# Editing a nanobody against a gene transfer agent protein

The surface this nanobody covers is a largely hydrophobic patch formed mainly by helices, with charged side chains at its edge. It belongs to a gene transfer agent family protein from Pseudomonadota. Every structure and change in binding described here is computed rather than measured.

Target sequence: MSLCAIDLEWGDGTYTFALPIAQLEELQRICDAGPMVIAERLRHGIWKIEDVHATMRLGLIGGGMAPVDAMRLVKTYVHDRPWGESALPALAVISAALFGKPDEPVGKSPADGEESVPPAQTESSTSETSTASAA

Starting nanobody: QVQLVESGGGLVQAGGSLRLSCAASGYTSSIFLIGWFRQAPGKEREGVAAMLWDVDLTLYADSVKGRFTISRDKGKNTVYLQMDSLKPEDTATYYCAALVPVPGGRLKRQWGQGTQVTVSS

Here is the predicted structure of the unmutated complex.
């Protein structure tokens, strides 16, 4: 299993968030948008309240919290506070799900129509920057 | 189009440290997320750590939290994974991966070639 669950310092402590497929499907229905669109809205600051509220709530549920407890936390730390304070946490939650998605290896789309030619094969070039700095 | 080249892998004793580098080139301003996956023999590839390119947020798998640190130099297109307190179960091929938005609100993954990390007991 990929990086699916993350612990974030958020609200009054550290909580586990995850968006397994069931929570992603519910999030998609609530926000009327796919997870990638939600992530772009969060990243660009053009989010809707449900992009923040539902992502945090469903993330807590997917991380193992009971739904009533998740709703109570999100009311306290999203609804009752400035909305922007949880936009970055919401982006982190959905980004973990997008980053860790198990069935998207490079160039693996069987049918695909998303683009005409796989670009990966023509872009093999290497650039090494020696900026290793140890603190 | 983004290209990724990993380096810094090697053999290290348990309890030791390594730092991996991922040099990104090409249209790097288009990267949404970048980070590291690993794959041990006989296991599925798993996400280890990631960060957003334009926002100061980092993400860690539970198994590495507190031991691994992902970072990026300001003004450079190199992402690092500092791996401390290494254990034999961290032995794997480590891959850098970038998620890049493409038209239509979709994300495309770009992978590096991989670098081997072997932790001996």

Residues are numbered sequentially along each chain, not by an antibody scheme. All edits are to the nanobody, and each mutant is compared with the parent sequence, meaning the best design so far.

## L33→M

Problem: Before I put L33→M on the order sheet, does it hurt predicted binding?

Solution: No, it helps. In CDR1, methionine lies against target S95 and F99, just as leucine does. The pose shifts, and nanobody L57 leaves target L88. A more flexible side chain may fit better, though the contacts show no clear reason. This mutant becomes the parent sequence.

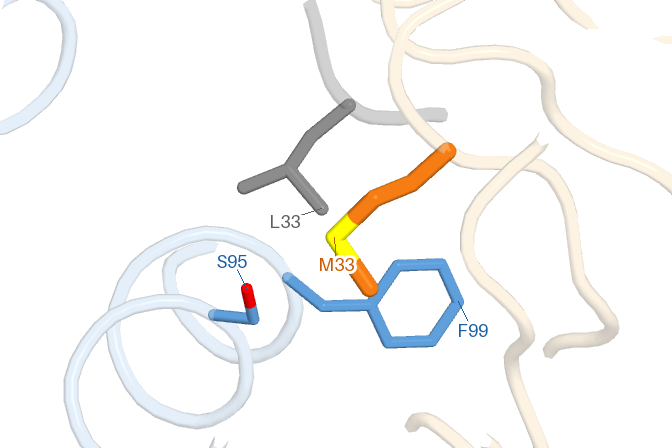
L33→M beside target S95 and F99, with the old side chain gray, the new one orange and target residues blue. Only one of the repeated predictions is pictured each time, with dashes for its possible hydrogen bonds; a bond that most other predictions lack is treated as absent in the text.

## R109→I

Problem: Would you keep the R109→I mutant or drop it?

Solution: Drop it; predicted binding suffers. This CDR3 arginine hydrogen-bonds to the backbone of target F99 and K101. Isoleucine's side chain cannot do that and finds no lasting contact in the shifted pose, which probably explains the decline.

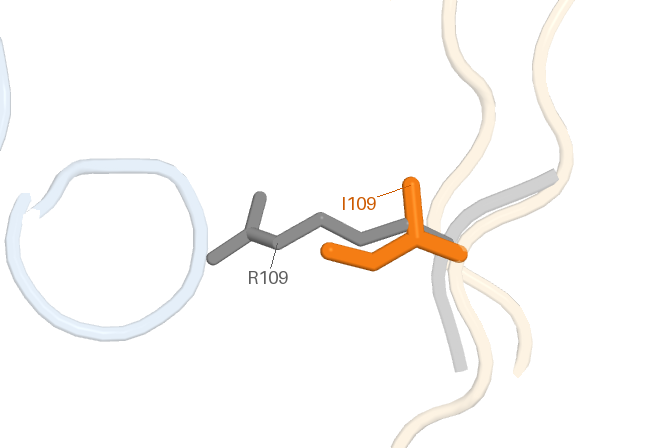
R109→I, with the old binder laid onto the new pose and no target residue near enough to draw.

## G35→D

Problem: Does G35→D bring stronger predicted binding than the parent sequence has?

Solution: No, it weakens greatly. Glycine, in CDR1, only grazes target F99, and with aspartate the model cannot place the nanobody reliably. A charge beside that hydrophobic ring may be costly, or there may be no room for a side chain.

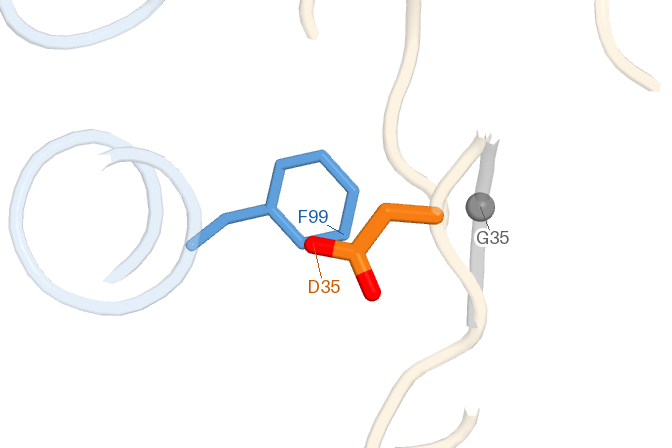
G35→D near target F99, laid onto the earlier design's pose.

## G35→V, D54→W and V55→E

Problem: What is the expected outcome of G35→V, D54→W and V55→E together?

Solution: Probably much diminished binding, and no dependable pose emerges. Valine adds bulk near target F99. In CDR2, tryptophan removes D54's salt bridge to target R43, while glutamate replaces a valine resting against that arginine. Any of these could be responsible.

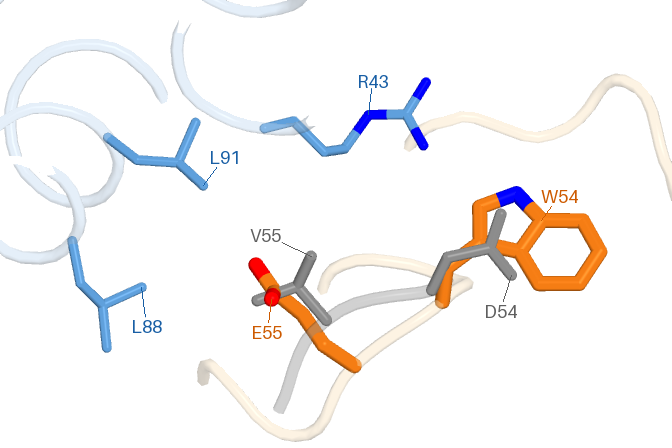
V55→E and D54→W near target R43, L88 and L91, laid onto the earlier design's pose.

## F32→Y and R109→D

Problem: In your opinion, do F32→Y and R109→D push predicted affinity up or down?

Solution: Far down, leaving the pose uncertain. Tyrosine adds a hydroxyl to a CDR1 ring nestled among target M36, A39, R43 and L98. Aspartate cannot donate the hydrogen bonds that arginine offers the target backbone. This mutant cannot separate the two effects.

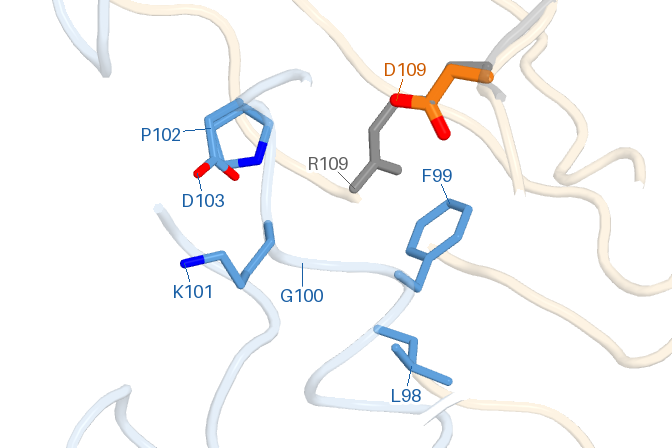
R109→D near target L98 through D103, laid onto the earlier design's pose.

## G35→F, L99→A and R106→V

Problem: Would ordering G35→F, L99→A and R106→V give me a better binder?

Solution: No, a far worse one is predicted, with no trustworthy pose. Phenylalanine may crowd target F99, while alanine shortens the CDR3 leucine touching that same ring. R106, also in CDR3, only brushes target M36 in the parent sequence. The blame cannot be assigned to one edit.

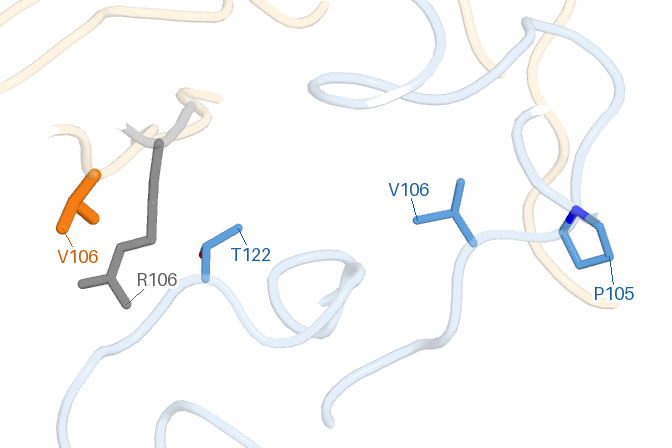
R106→V with target P105, V106 and T122.

## G35→S

Problem: Before I order G35→S, tell me: does it hurt predicted binding?

Solution: Yes, severely. Even small, uncharged serine leaves the nanobody without a settled pose. Every replacement tried here fares badly, suggesting that glycine leaves room for target F99 or supports the nanobody's local shape.

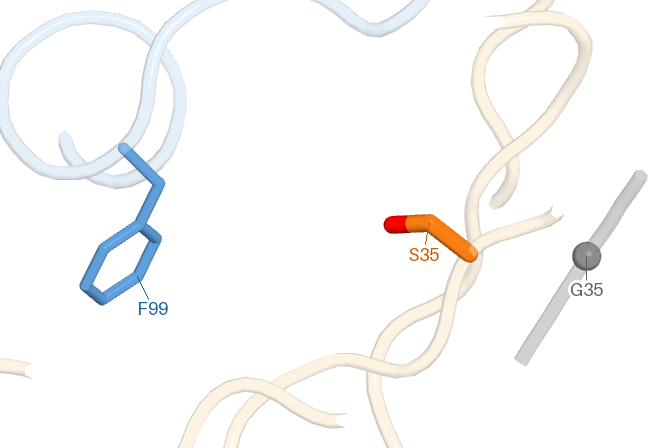
G35→S beside target F99.

## R106→G, L107→G and R109→Y

Problem: Would you keep or drop a mutant with R106→G, L107→G and R109→Y?

Solution: Keep it; predicted binding improves, making this the parent sequence. Both CDR3 glycines merely skim target M36, so L107's packing against target M36 and L98 is given up. Y109 hydrogen-bonds to the backbone of target L98 and rests against target P102.

As the pose shifts, nanobody F32 gains target L91, M33 gains target L98 and framework F37 gains target P102, while nanobody L99 loses target F99. Tyrosine plausibly suits this spot by combining a hydrogen-bond donor with a ring that packs well on proline, but no edit earns the credit alone.

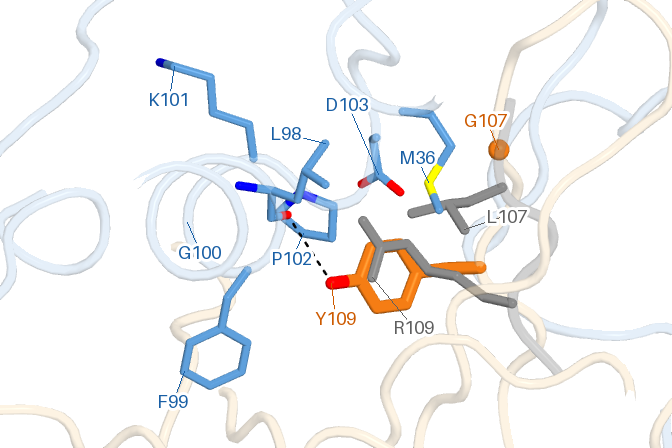
R109→Y and L107→G with target M36 and L98 through D103.

## F32→Y

Problem: Does F32→Y alone bring about stronger predicted binding?

Solution: No, it weakens sharply. In a shifted pose, tyrosine keeps target M36, A39 and R43 and hydrogen-bonds to target S95, but loses target L91. The new bond apparently fails to pay for putting a hydroxyl into a mostly hydrophobic site.

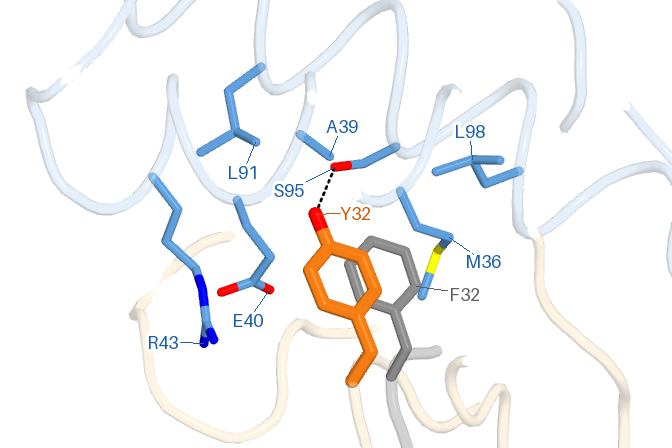
F32→Y among target M36, A39, E40, R43, L91, S95 and L98.

## L57→I and P101→S

Problem: What binding outcome do you expect from L57→I with P101→S?

Solution: Probably improved binding, and both edits enter the parent sequence. In CDR2, isoleucine keeps leucine's contacts with target L91 and A92. In CDR3, serine trades proline's packing against target M36 and E40 for a hydrogen bond to E40. A hydroxyl suits a carboxylate, but the pose also shifts and neither edit is tested alone.

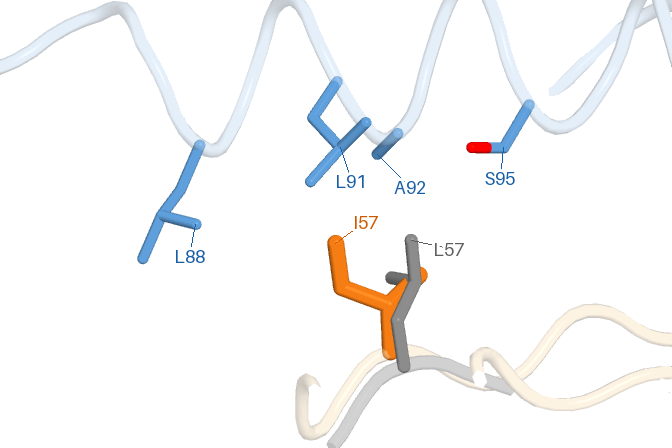
L57→I beside target L88, L91, A92 and S95.

## L99→V

Problem: Which way do you think L99→V pushes predicted affinity?

Solution: Steeply down. Nanobody L99 spans target M36 and L98, whereas valine reaches only M36. The pose moves, and nanobody L59 loses target F99. Leucine's extra length seems to matter here.

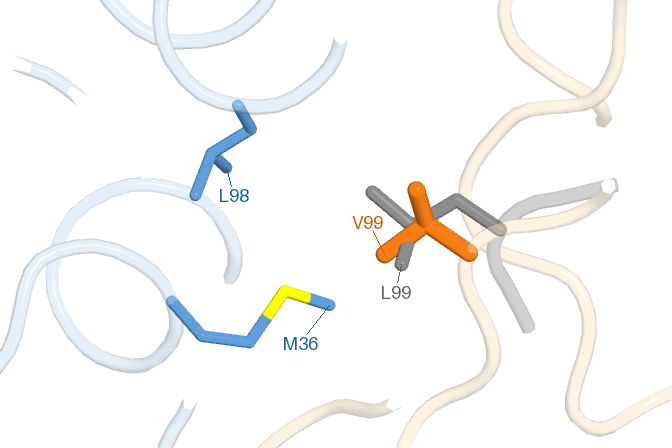
L99→V beside target M36 and L98.

## F32→S and G105→R

Problem: Would ordering F32→S with G105→R give me a better binder than I have now?

Solution: No, the prediction is much worse, with no reliable pose. Serine removes the ring lying against target M36, A39, R43 and L91. Arginine adds bulk and charge where a CDR3 glycine grazes target M36 and V37. Either could do the damage.

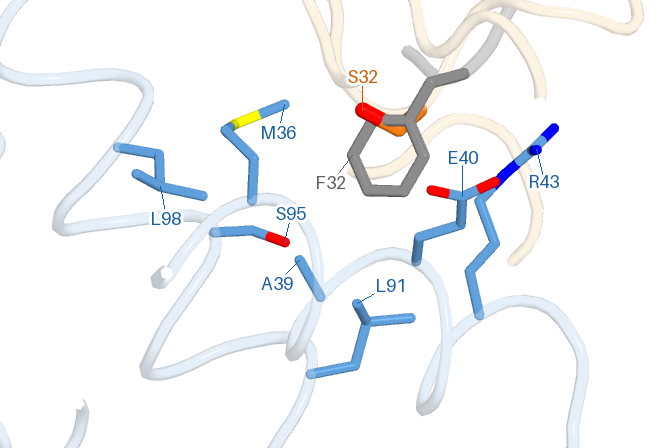
F32→S among target M36, A39, E40, R43, L91, S95 and L98.

## A50→V, D54→Y and G105→H

Problem: Before A50→V, D54→Y and G105→H go on the order sheet, do they hurt predicted binding?

Solution: Yes, badly, and the model settles on no pose. Valine enlarges a CDR2 alanine touching target F99, tyrosine forfeits the salt bridge to target R43, and histidine adds a ring near target M36 and V37. Crowding and lost charge pairing are both plausible causes.

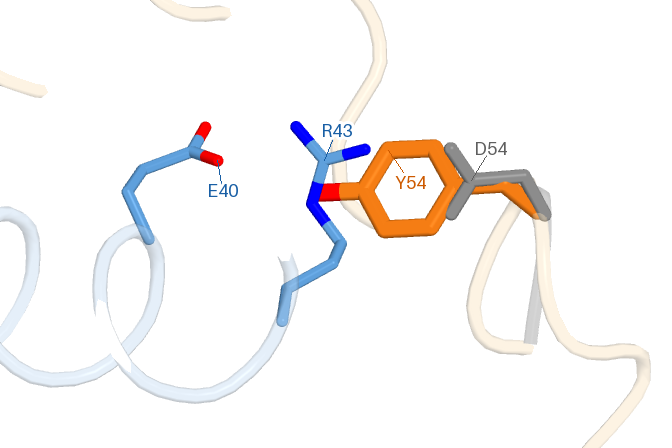
D54→Y near target E40 and R43, laid onto the earlier design's pose.

## G107→K

Problem: Would you keep G107→K or drop it?

Solution: Drop it; predicted binding suffers greatly. Lysine, like glycine, hardly meets target M36, so its own contacts explain little. The cost may be indirect: the pose shifts, nanobody M33 loses target L98, and nanobody L99 loses target M36.

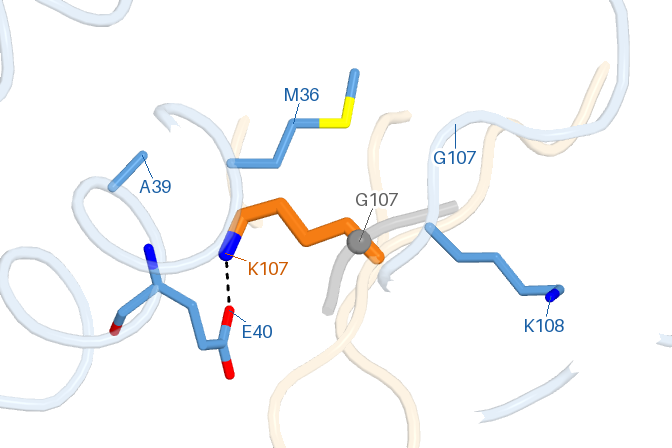
G107→K with target M36, A39, E40, G107 and K108, the old binder laid onto the new pose.

## D54→N

Problem: Does D54→N bring about stronger predicted binding than the parent sequence has?

Solution: No, it weakens. Asparagine is similar in size but neutral, and the salt bridge to target R43 fades to a glancing contact. Nanobody L59 also loses target F99 as the pose shifts. The negative charge appears to be what counts.

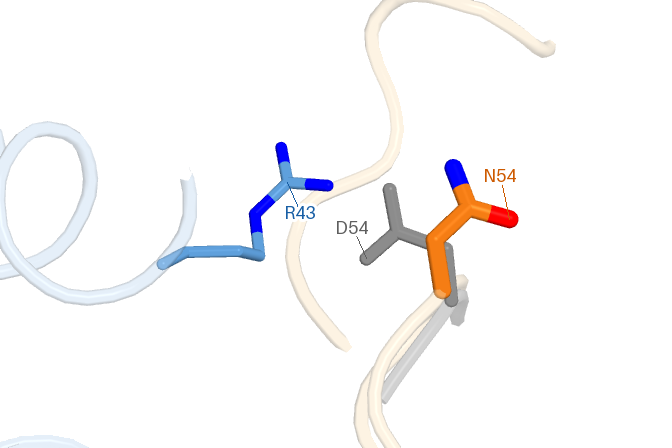
D54→N beside target R43.

## What this target wants

The best design carries L33→M, L57→I, P101→S, R106→G, L107→G and R109→Y. It is predicted to bind far better than the starting nanobody, with a confidently modelled interface.

Final nanobody: QVQLVESGGGLVQAGGSLRLSCAASGYTSSIFMIGWFRQAPGKEREGVAAMLWDVDITLYADSVKGRFTISRDKGKNTVYLQMDSLKPEDTATYYCAALVSVPGGGGKYQWGQGTQVTVSS

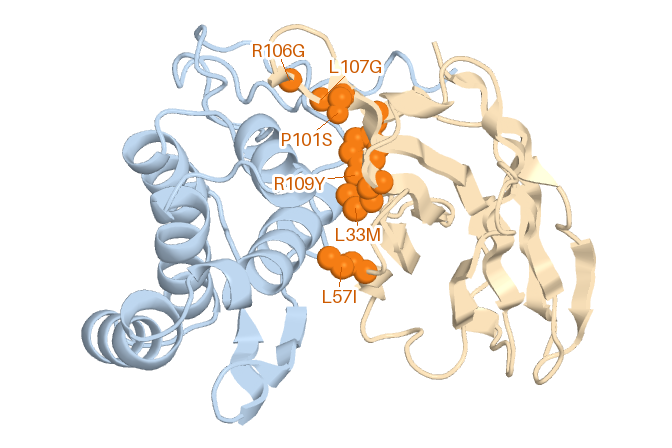
The final complex, with the target pale blue, the binder pale orange and side chains that differ from the start as orange spheres.

The predictions favor hydrophobic cover for the target's helices. Nanobody F32 lies against target M36, A39, R43 and L91, and nanobody L99 reaches target M36 and L98. Nanobody M33, F37, A50 and L59 surround target F99, while L52, V55 and I57 cover target L91.

At the edges, they favor an acid at nanobody position 54 facing target R43, and a hydrogen-bond donor at 109 facing the target backbone. Nanobody Y109, which joins F37 and W111 on target P102, and S101, which meets target E40, belong to the best design, though each arrives with other edits.

In the nanobody, the predictions argue against replacing G35, adding a hydroxyl to F32, shortening L99, neutralizing D54, or placing lysine at 107 or isoleucine at 109. Bulky residues at 105 also appear only in much poorer mutants, but are never tested alone.